Interviewer: The target is a SnoaL-like domain-containing protein, or possibly one domain of it, with this sequence: MDDLTLPAAIAAFITATNAADSDQFVAQFTPDAVLDDWGTTYNGPTEIAKWNQTDNIGKQSHFELEDFTQDNAMTWTVQLNVTGNGFNGTSPFRMTIKDDLLVRVEILPD

The starting minibinder, 85 residues long, is: SAKAKRIGREIMGLVRKALDILALANDGRFELEDVAREAKWAVMAASSLLRTNDFSDRRRLRELQRAVQEAYDGYMALLERIRAQ

Computed backbone of the complex, before any changes:
Amino acid sequence: MDDLTLPAAIAAFITATNAADSDQFVAQFTPDAVLDDWGTTYNGPTEIAKWNQTDNIGKQSHFELEDFTQDNAMTWTVQLNVTGNGFNGTSPFRMTIKDDLLVRVEILPD
Amino acid sequence: SAKAKRIGREIMGLVRKALDILALANDGRFELEDVAREAKWAVMAASSLLRTNDFSDRRRLRELQRAVQEAYDGYMALLERIRAQ
């Protein structure tokens, strides 16, 4: 079992989604953050909040953490099982931290 | 196995759904971003099933891989159209 803990912003990305707490969810991102969902990019918290409504909390997404690895000092790849009214399945989320917040989230095709 | 056959059929159903949704991009009645989002979810689900299940029949596995690739390529082509507008 992996003894490493996730950065607080990554944990909050998951818990805010599961709690349907959109304010907490958006609060985890830096002002210059980018979310890349299978090739569609959302730049900054306003656009990320829109993604949250169209693809995430607004689709009642629920995440179950299956595994994570730390790729480098700033980046984690998190395997999330997603259920809800949009995407259903397991997907790798690559998450980059800057100043204890999310500066990049990539929902990867592989 | 019976499970592998069932999952294979589910993958093909999701690919067909994705391709049907992608065809709506030429209809003129739908926002391209909405079409892409719906197609994305179907392709992602198919890809997840393909990645997370074992298929011992190699010919069938290649067939499923090519089908998912076709749907993914269609989705990416739609994204390029959206970026160009």

Where do they meet?

Designer: Binder helices 2 and 3 surround the target's W38, in a loop. Helix 2 also covers the target's F87 and offers positive charges to its D37 and D55. All structures and outcomes here are model predictions, so experiments could show otherwise.

Interviewer: What does the replacement A45F, in binder helix 2, do?

Designer: It is predicted to weaken binding greatly. A45 only grazes the target's F87 and N88, and with phenylalanine there is no reliable pose. Perhaps the gap cannot hold a ring. The starting sequence remains the working design.

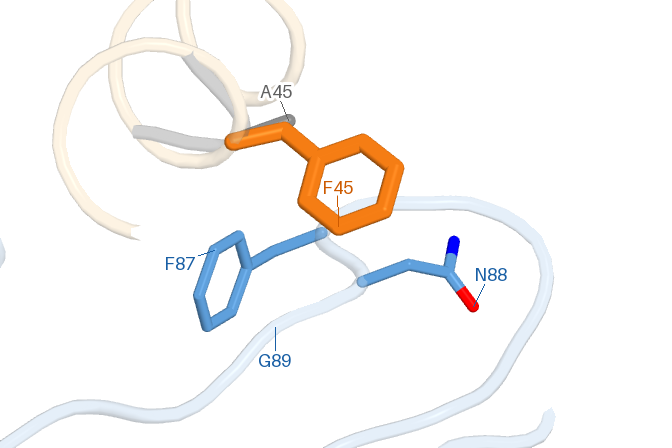
A45F laid onto the earlier pose near target F87 and N88, with the old side chain gray, the new one orange and target residues blue. In every panel, a dashed line is a polar contact in that particular model; the text follows the consensus of the predictions, so the two can differ.

Interviewer: And W41F, in the same helix?

Designer: The modelled interface improves. W41 lies against the target's D55, K59, G86 and F87 and hydrogen-bonds to D55. Phenylalanine cannot make that bond but keeps all four neighbours, so a smaller ring may simply fit better. W41F enters the working design.

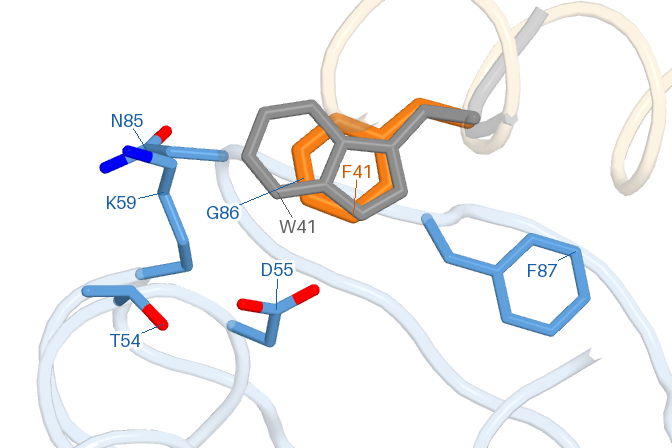
W41F with target D55, K59, G86 and F87.

Interviewer: What about R37N, K40L and S47Y together, all in helix 2?

Designer: That design is far inferior by the score, and its placement is uncertain. Binder R37 forms a salt bridge with the target's D55, and K40 with both D37 and D55, while S47 touches the target's W38 and hydrogen-bonds to the P109 backbone. Removing two positive charges from an acidic patch is a plausible cause, though no replacement is isolated.

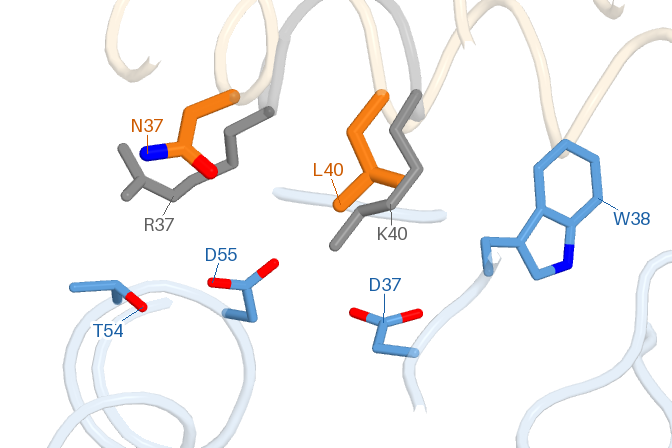
K40L and R37N laid onto the earlier pose, with target D37, W38, T54 and D55.

Interviewer: Suppose R37L comes with R51Q, farther along that helix?

Designer: The modelled interface deteriorates sharply, leaving no dependable pose. Leucine cannot form R37's salt bridge to the target's D55, and the shorter glutamine may not reach the target's T90 backbone, where R51 donates a hydrogen bond. Either could matter.

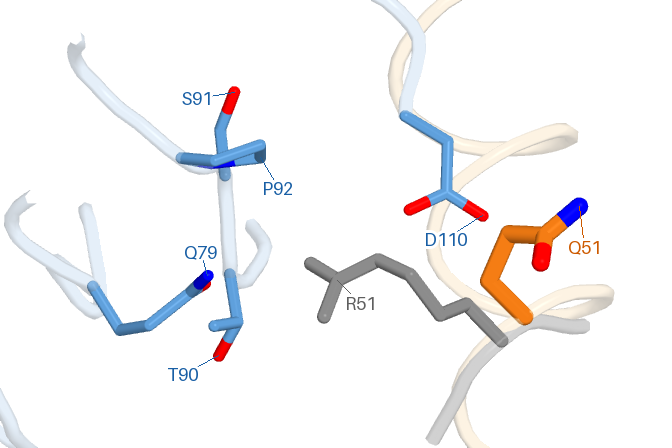
R51Q near target T90, S91 and P92.

Interviewer: How does L79Q, in helix 3, fare?

Designer: It is predicted to weaken binding. L79 rests on the target's G39, whereas glutamine contacts and hydrogen-bonds to the target's T40. Meanwhile binder Y75 loses its hydrogen bond to the target's W38 backbone. The new polar contact apparently fails to repay those losses, so leucine stays.

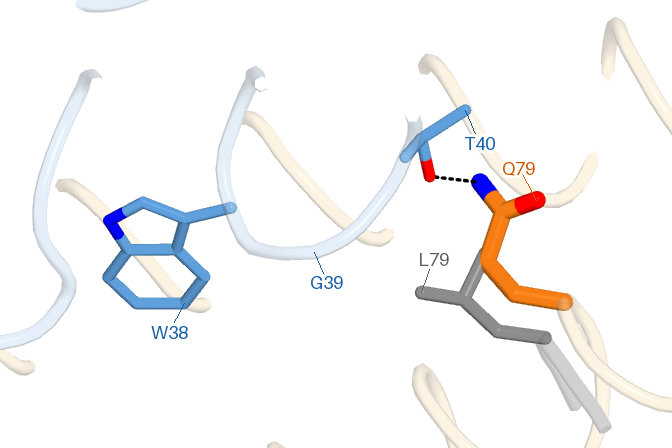
L79Q with target W38, G39 and T40.

Interviewer: And V43I, S48E and R51A in helix 2?

Designer: By the score they are much inferior, and the model cannot place the binder with confidence. Binder V43 touches the target's W38, S48 sits against its F87 and G89, and both S48 and R51 hydrogen-bond to its T90 backbone. Neither glutamate nor alanine has a side chain suited to donating those bonds, which may explain the result.

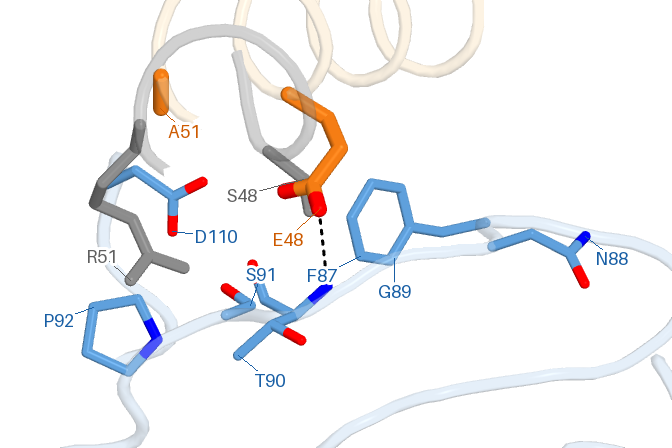
S48E and R51A with target F87, G89 and T90.

Interviewer: What happens with S47I in helix 2 and Y75W in helix 3?

Designer: Predicted binding weakens greatly, with no trustworthy arrangement of the chains. Both original residues touch the target's W38; S47 also hydrogen-bonds to the target's P109 backbone, and Y75 to the W38 backbone. The pair removes two hydroxyls and adds bulk, and I cannot separate those effects.

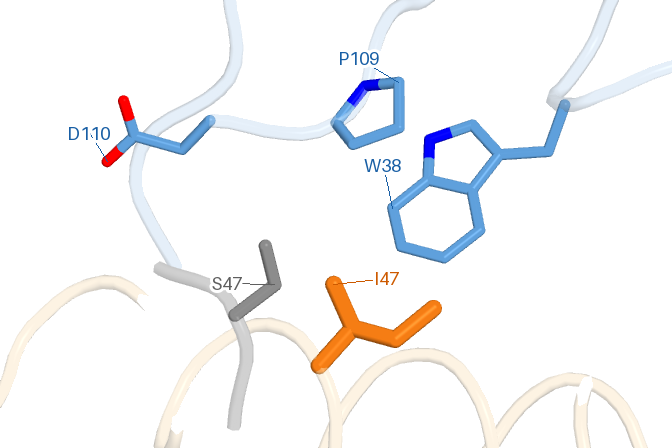
S47I with target W38, P109 and D110.

Interviewer: What about F41H with V43F, both in helix 2?

Designer: The modelled interface deteriorates badly and the pose becomes unclear. Histidine puts a more polar ring where F41 meets the target's G86 and F87, while phenylalanine is much larger than the valine beside the target's W38. Poorer nonpolar contact or crowding could be responsible.

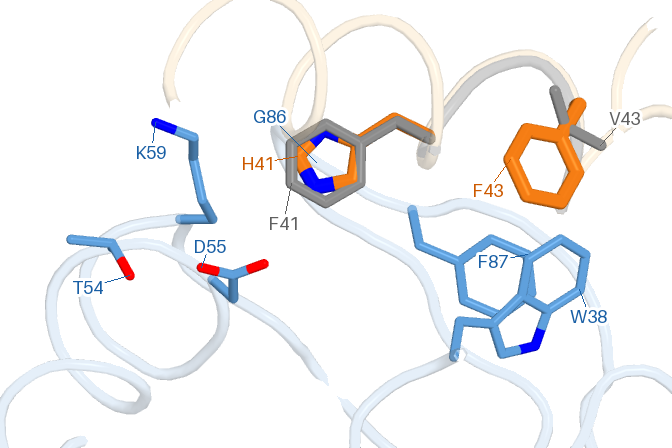
F41H and V43F laid onto the earlier pose, with target W38, D55, G86 and F87.

Interviewer: And K40R with A45L, again in helix 2?

Designer: This design is far inferior by the score and has no settled pose. Arginine keeps the charge K40 offers to the target's D37 and D55, but changes its shape. Leucine enlarges position 45 beside the target's F87 and N88. Crowding there would agree with A45F, although K40R may contribute.

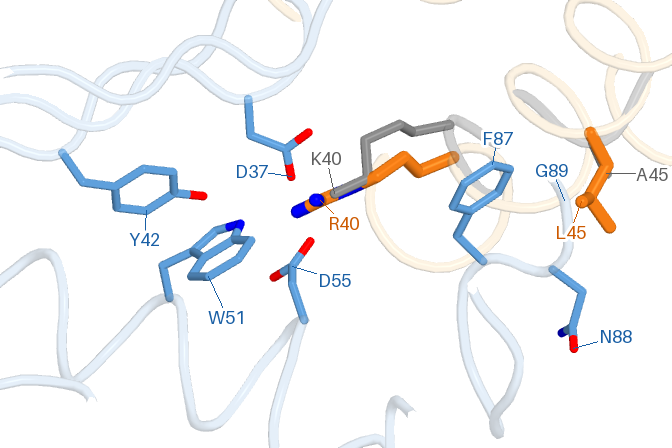
K40R and A45L laid onto the earlier pose, with target D37, D55, F87 and N88.

Interviewer: How do R37K and S48A, on that helix, turn out?

Designer: They are predicted to weaken binding substantially. Lysine keeps arginine's salt bridge to the target's D55 and adds a hydrogen bond to its T54. Alanine still touches the target's F87, but loses serine's contact with G89 and its bond to the T90 backbone. The visible losses are at position 48.

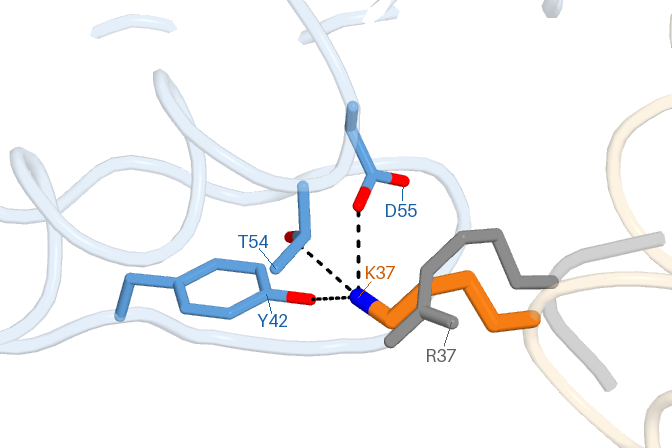
R37K with target Y42, T54 and D55.

Interviewer: What does R37K do alone?

Designer: It is inferior by the score, though less so than the pair, suggesting that S48A carries its own cost. Lysine again bridges to the target's D55 and hydrogen-bonds to T54, but no longer nestles against T54, and binder F41 loses contact with D55. Arginine's broad, flat tip may supply a fit that charge alone does not.

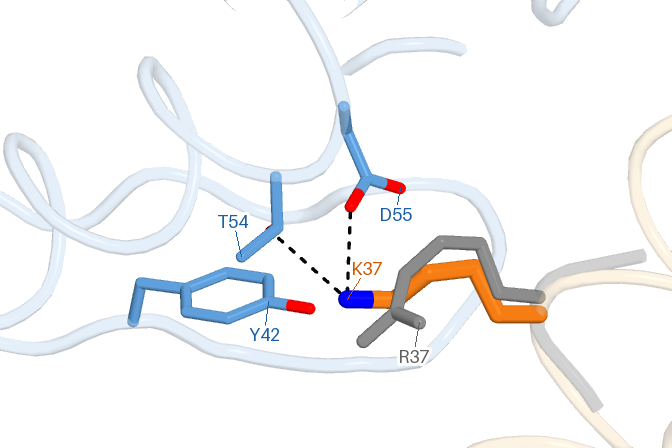
R37K beside target Y42, T54 and D55.

Interviewer: And S47Y by itself?

Designer: Predicted binding is essentially unchanged. Tyrosine keeps contact with the target's W38 and leans on P109 instead of hydrogen-bonding to its backbone. Binder R51 switches its hydrogen bond from the target's T90 backbone to the target's Q79. The exchanges seem to balance, which points toward R37N and K40L in the earlier triple replacement. The working design still carries only W41F.

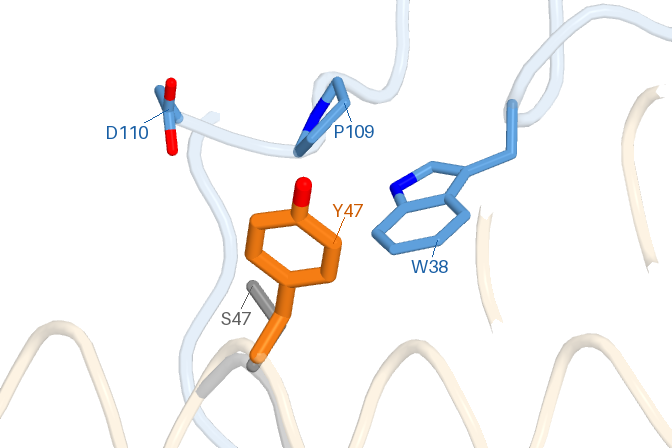
S47Y with target W38, P109 and D110.

Interviewer: What comes of Y72W, in helix 3?

Designer: The modelled interface deteriorates markedly. Tryptophan touches the target's W38 and P109 just as tyrosine does, so the contacts do not explain the drop. The larger ring may be awkward to accommodate, but that is a guess.

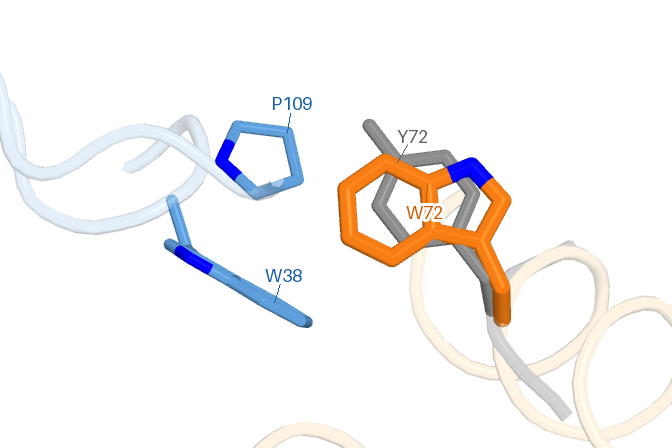
Y72W with target W38 and P109.

Interviewer: What if R37N in helix 2 is paired with Y75R in helix 3?

Designer: Binding is predicted to weaken considerably. N37 hydrogen-bonds to the target's D55 but gives up the salt bridge and the packing on T54 and D55. R75 keeps the bond to the target's W38 backbone and adds one to T40, yet loses tyrosine's packing on W38. Hydrogen bonds seem a poor substitute for the combined loss.

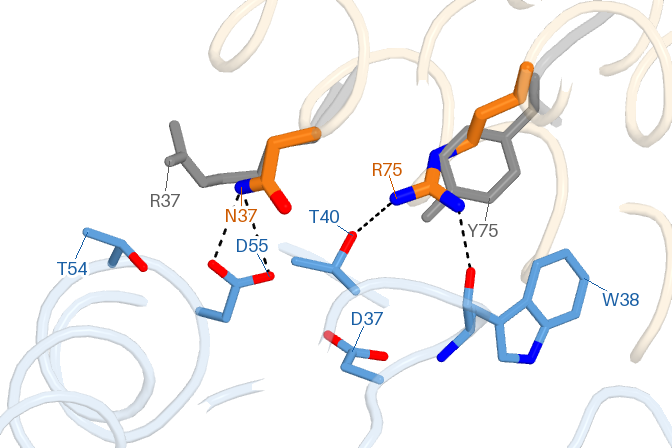
Y75R and R37N with target W38, T40, T54 and D55.

Interviewer: And R51Q in helix 2, with L79E and R83K in helix 3?

Designer: The result is much inferior by the score, without a credible pose. Binder R51 and R83 hydrogen-bond to the target's backbone at T90 and G39, and both replacements are shorter. Glutamate also puts a charge where L79 covers the target's G39. Any of these could unsettle the interface.

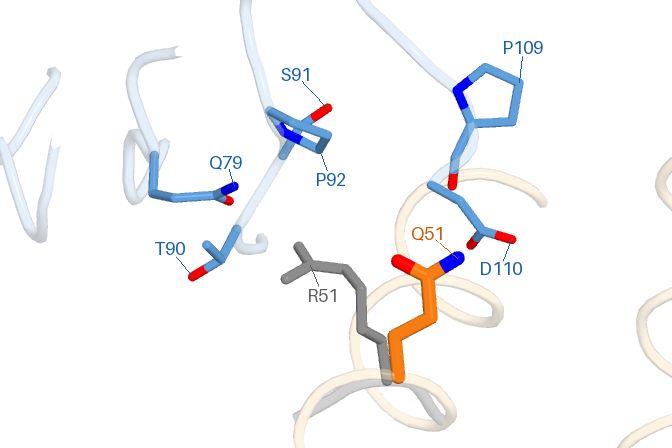
R51Q laid onto the earlier pose, with target T90, S91 and P92.

Interviewer: How about V43T in helix 2 with Y72K in helix 3?

Designer: Together they are predicted to strengthen binding. Threonine, similar in shape to valine, still touches the target's W38. Lysine gives up tyrosine's contact with the target's P109 but stays against W38 and forms a salt bridge with D110. That bridge is an appealing explanation, though neither replacement appears alone. Both join W41F in the working design.

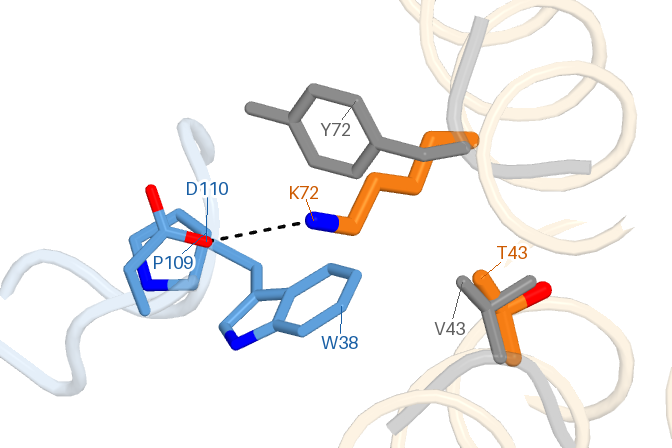
Y72K and V43T with target W38, P109 and D110.

Interviewer: What about L14H in helix 1, with E31P and D54S in the binder's loops?

Designer: This design is superior by the score, and all three are carried forward. None of these positions has a persistent contact with the target, before or after, so contacts offer no explanation. Proline might stiffen its loop, and removing two acidic residues might suit an acidic target, but both ideas are speculative.

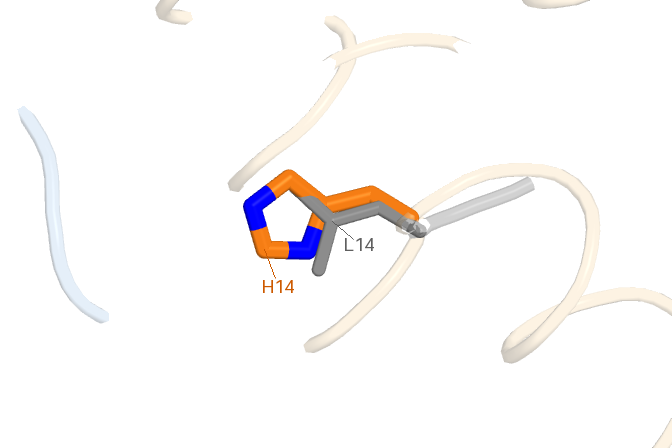
L14H, with no target residue close enough to draw.

Interviewer: And M44L, in helix 2?

Designer: The modelled interface deteriorates steeply. Leucine keeps methionine's contacts with the target's W38 and F87 and adds P109, while binder R51 gains contact with the target's D110. However, binder S47 comes away from W38. Flexible, unbranched methionine may fit between the aromatic residues in a way that branched leucine cannot.

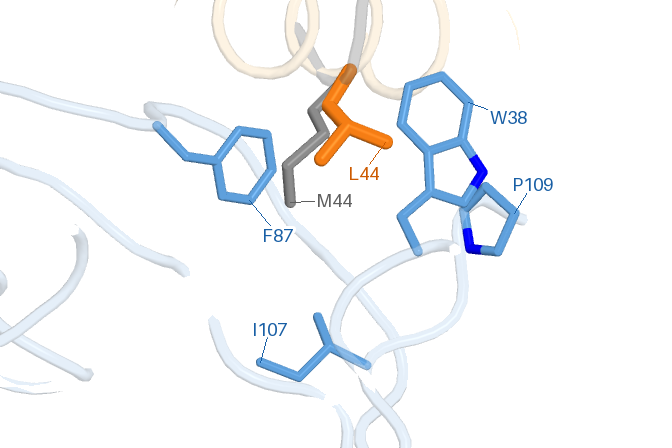
M44L with target W38, F87, I107 and P109.

Interviewer: What do F41Q and A45S in helix 2 do alongside K72T in helix 3?

Designer: They are predicted to weaken binding greatly, and no convincing pose emerges. Glutamine removes the ring lying against the target's G86 and F87, serine adds polarity near its F87 and N88, and threonine cannot form the salt bridge to its D110. Their separate shares are unknown, and none is kept.

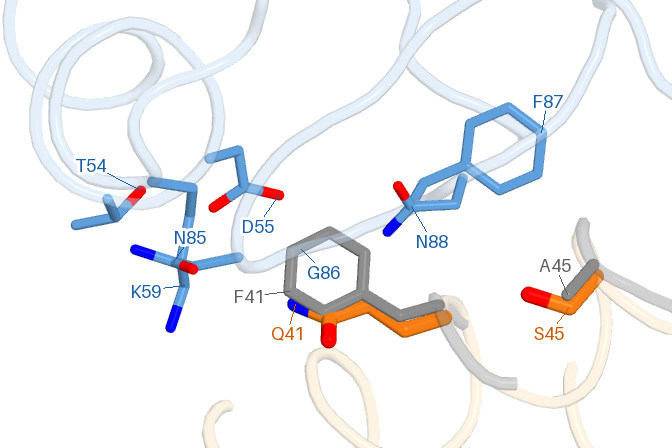
F41Q and A45S laid onto the earlier pose, with target D55, G86, F87 and N88.

Interviewer: Which design is best overall?

Designer: The one carrying L14H, E31P, W41F, V43T, D54S and Y72K. It is far superior to the start by the score, and its modelled interface is confident. Its sequence is: SAKAKRIGREIMGHVRKALDILALANDGRFPLEDVAREAKFATMAASSLLRTNSFSDRRRLRELQRAVQEAKDGYMALLERIRAQ

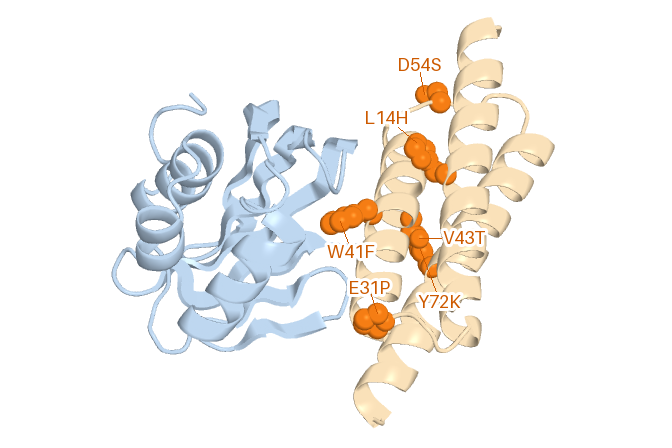
The whole final complex, with the target pale blue, the binder pale orange and side chains that differ from the start as orange spheres.

Interviewer: So what does this target want from a binder?

Designer: The predictions favor close packing around the target's W38 and F87, flanked by positive charges. Binder M44 touches both, with methionine preferred to leucine, and F41 covers the F87 side, with phenylalanine preferred to tryptophan. T43, S47 and the Y75 ring help enclose W38, and position 47 also tolerates tyrosine.

For the target's acidic residues, they favor arginine at binder position 37 facing D55, and lysine at 40 facing D37 and D55. Lysine at 72, reaching D110, is favored in combination with T43. The best design also keeps hydrogen-bond donors for the target's backbone, S48 and R51 at T90 and R83 at G39, with nonpolar L79 over G39.

The predictions argue against bulk at binder position 45, tryptophan at 72 and glutamine at 79. On evidence from combined replacements, they also disfavor polar residues at 41, removing the positive charges at 37 and 40, and losing the hydroxyl at 48. Even replacements that look conservative, such as R37K and M44L, are predicted to weaken binding, so shape appears to matter here alongside chemical class.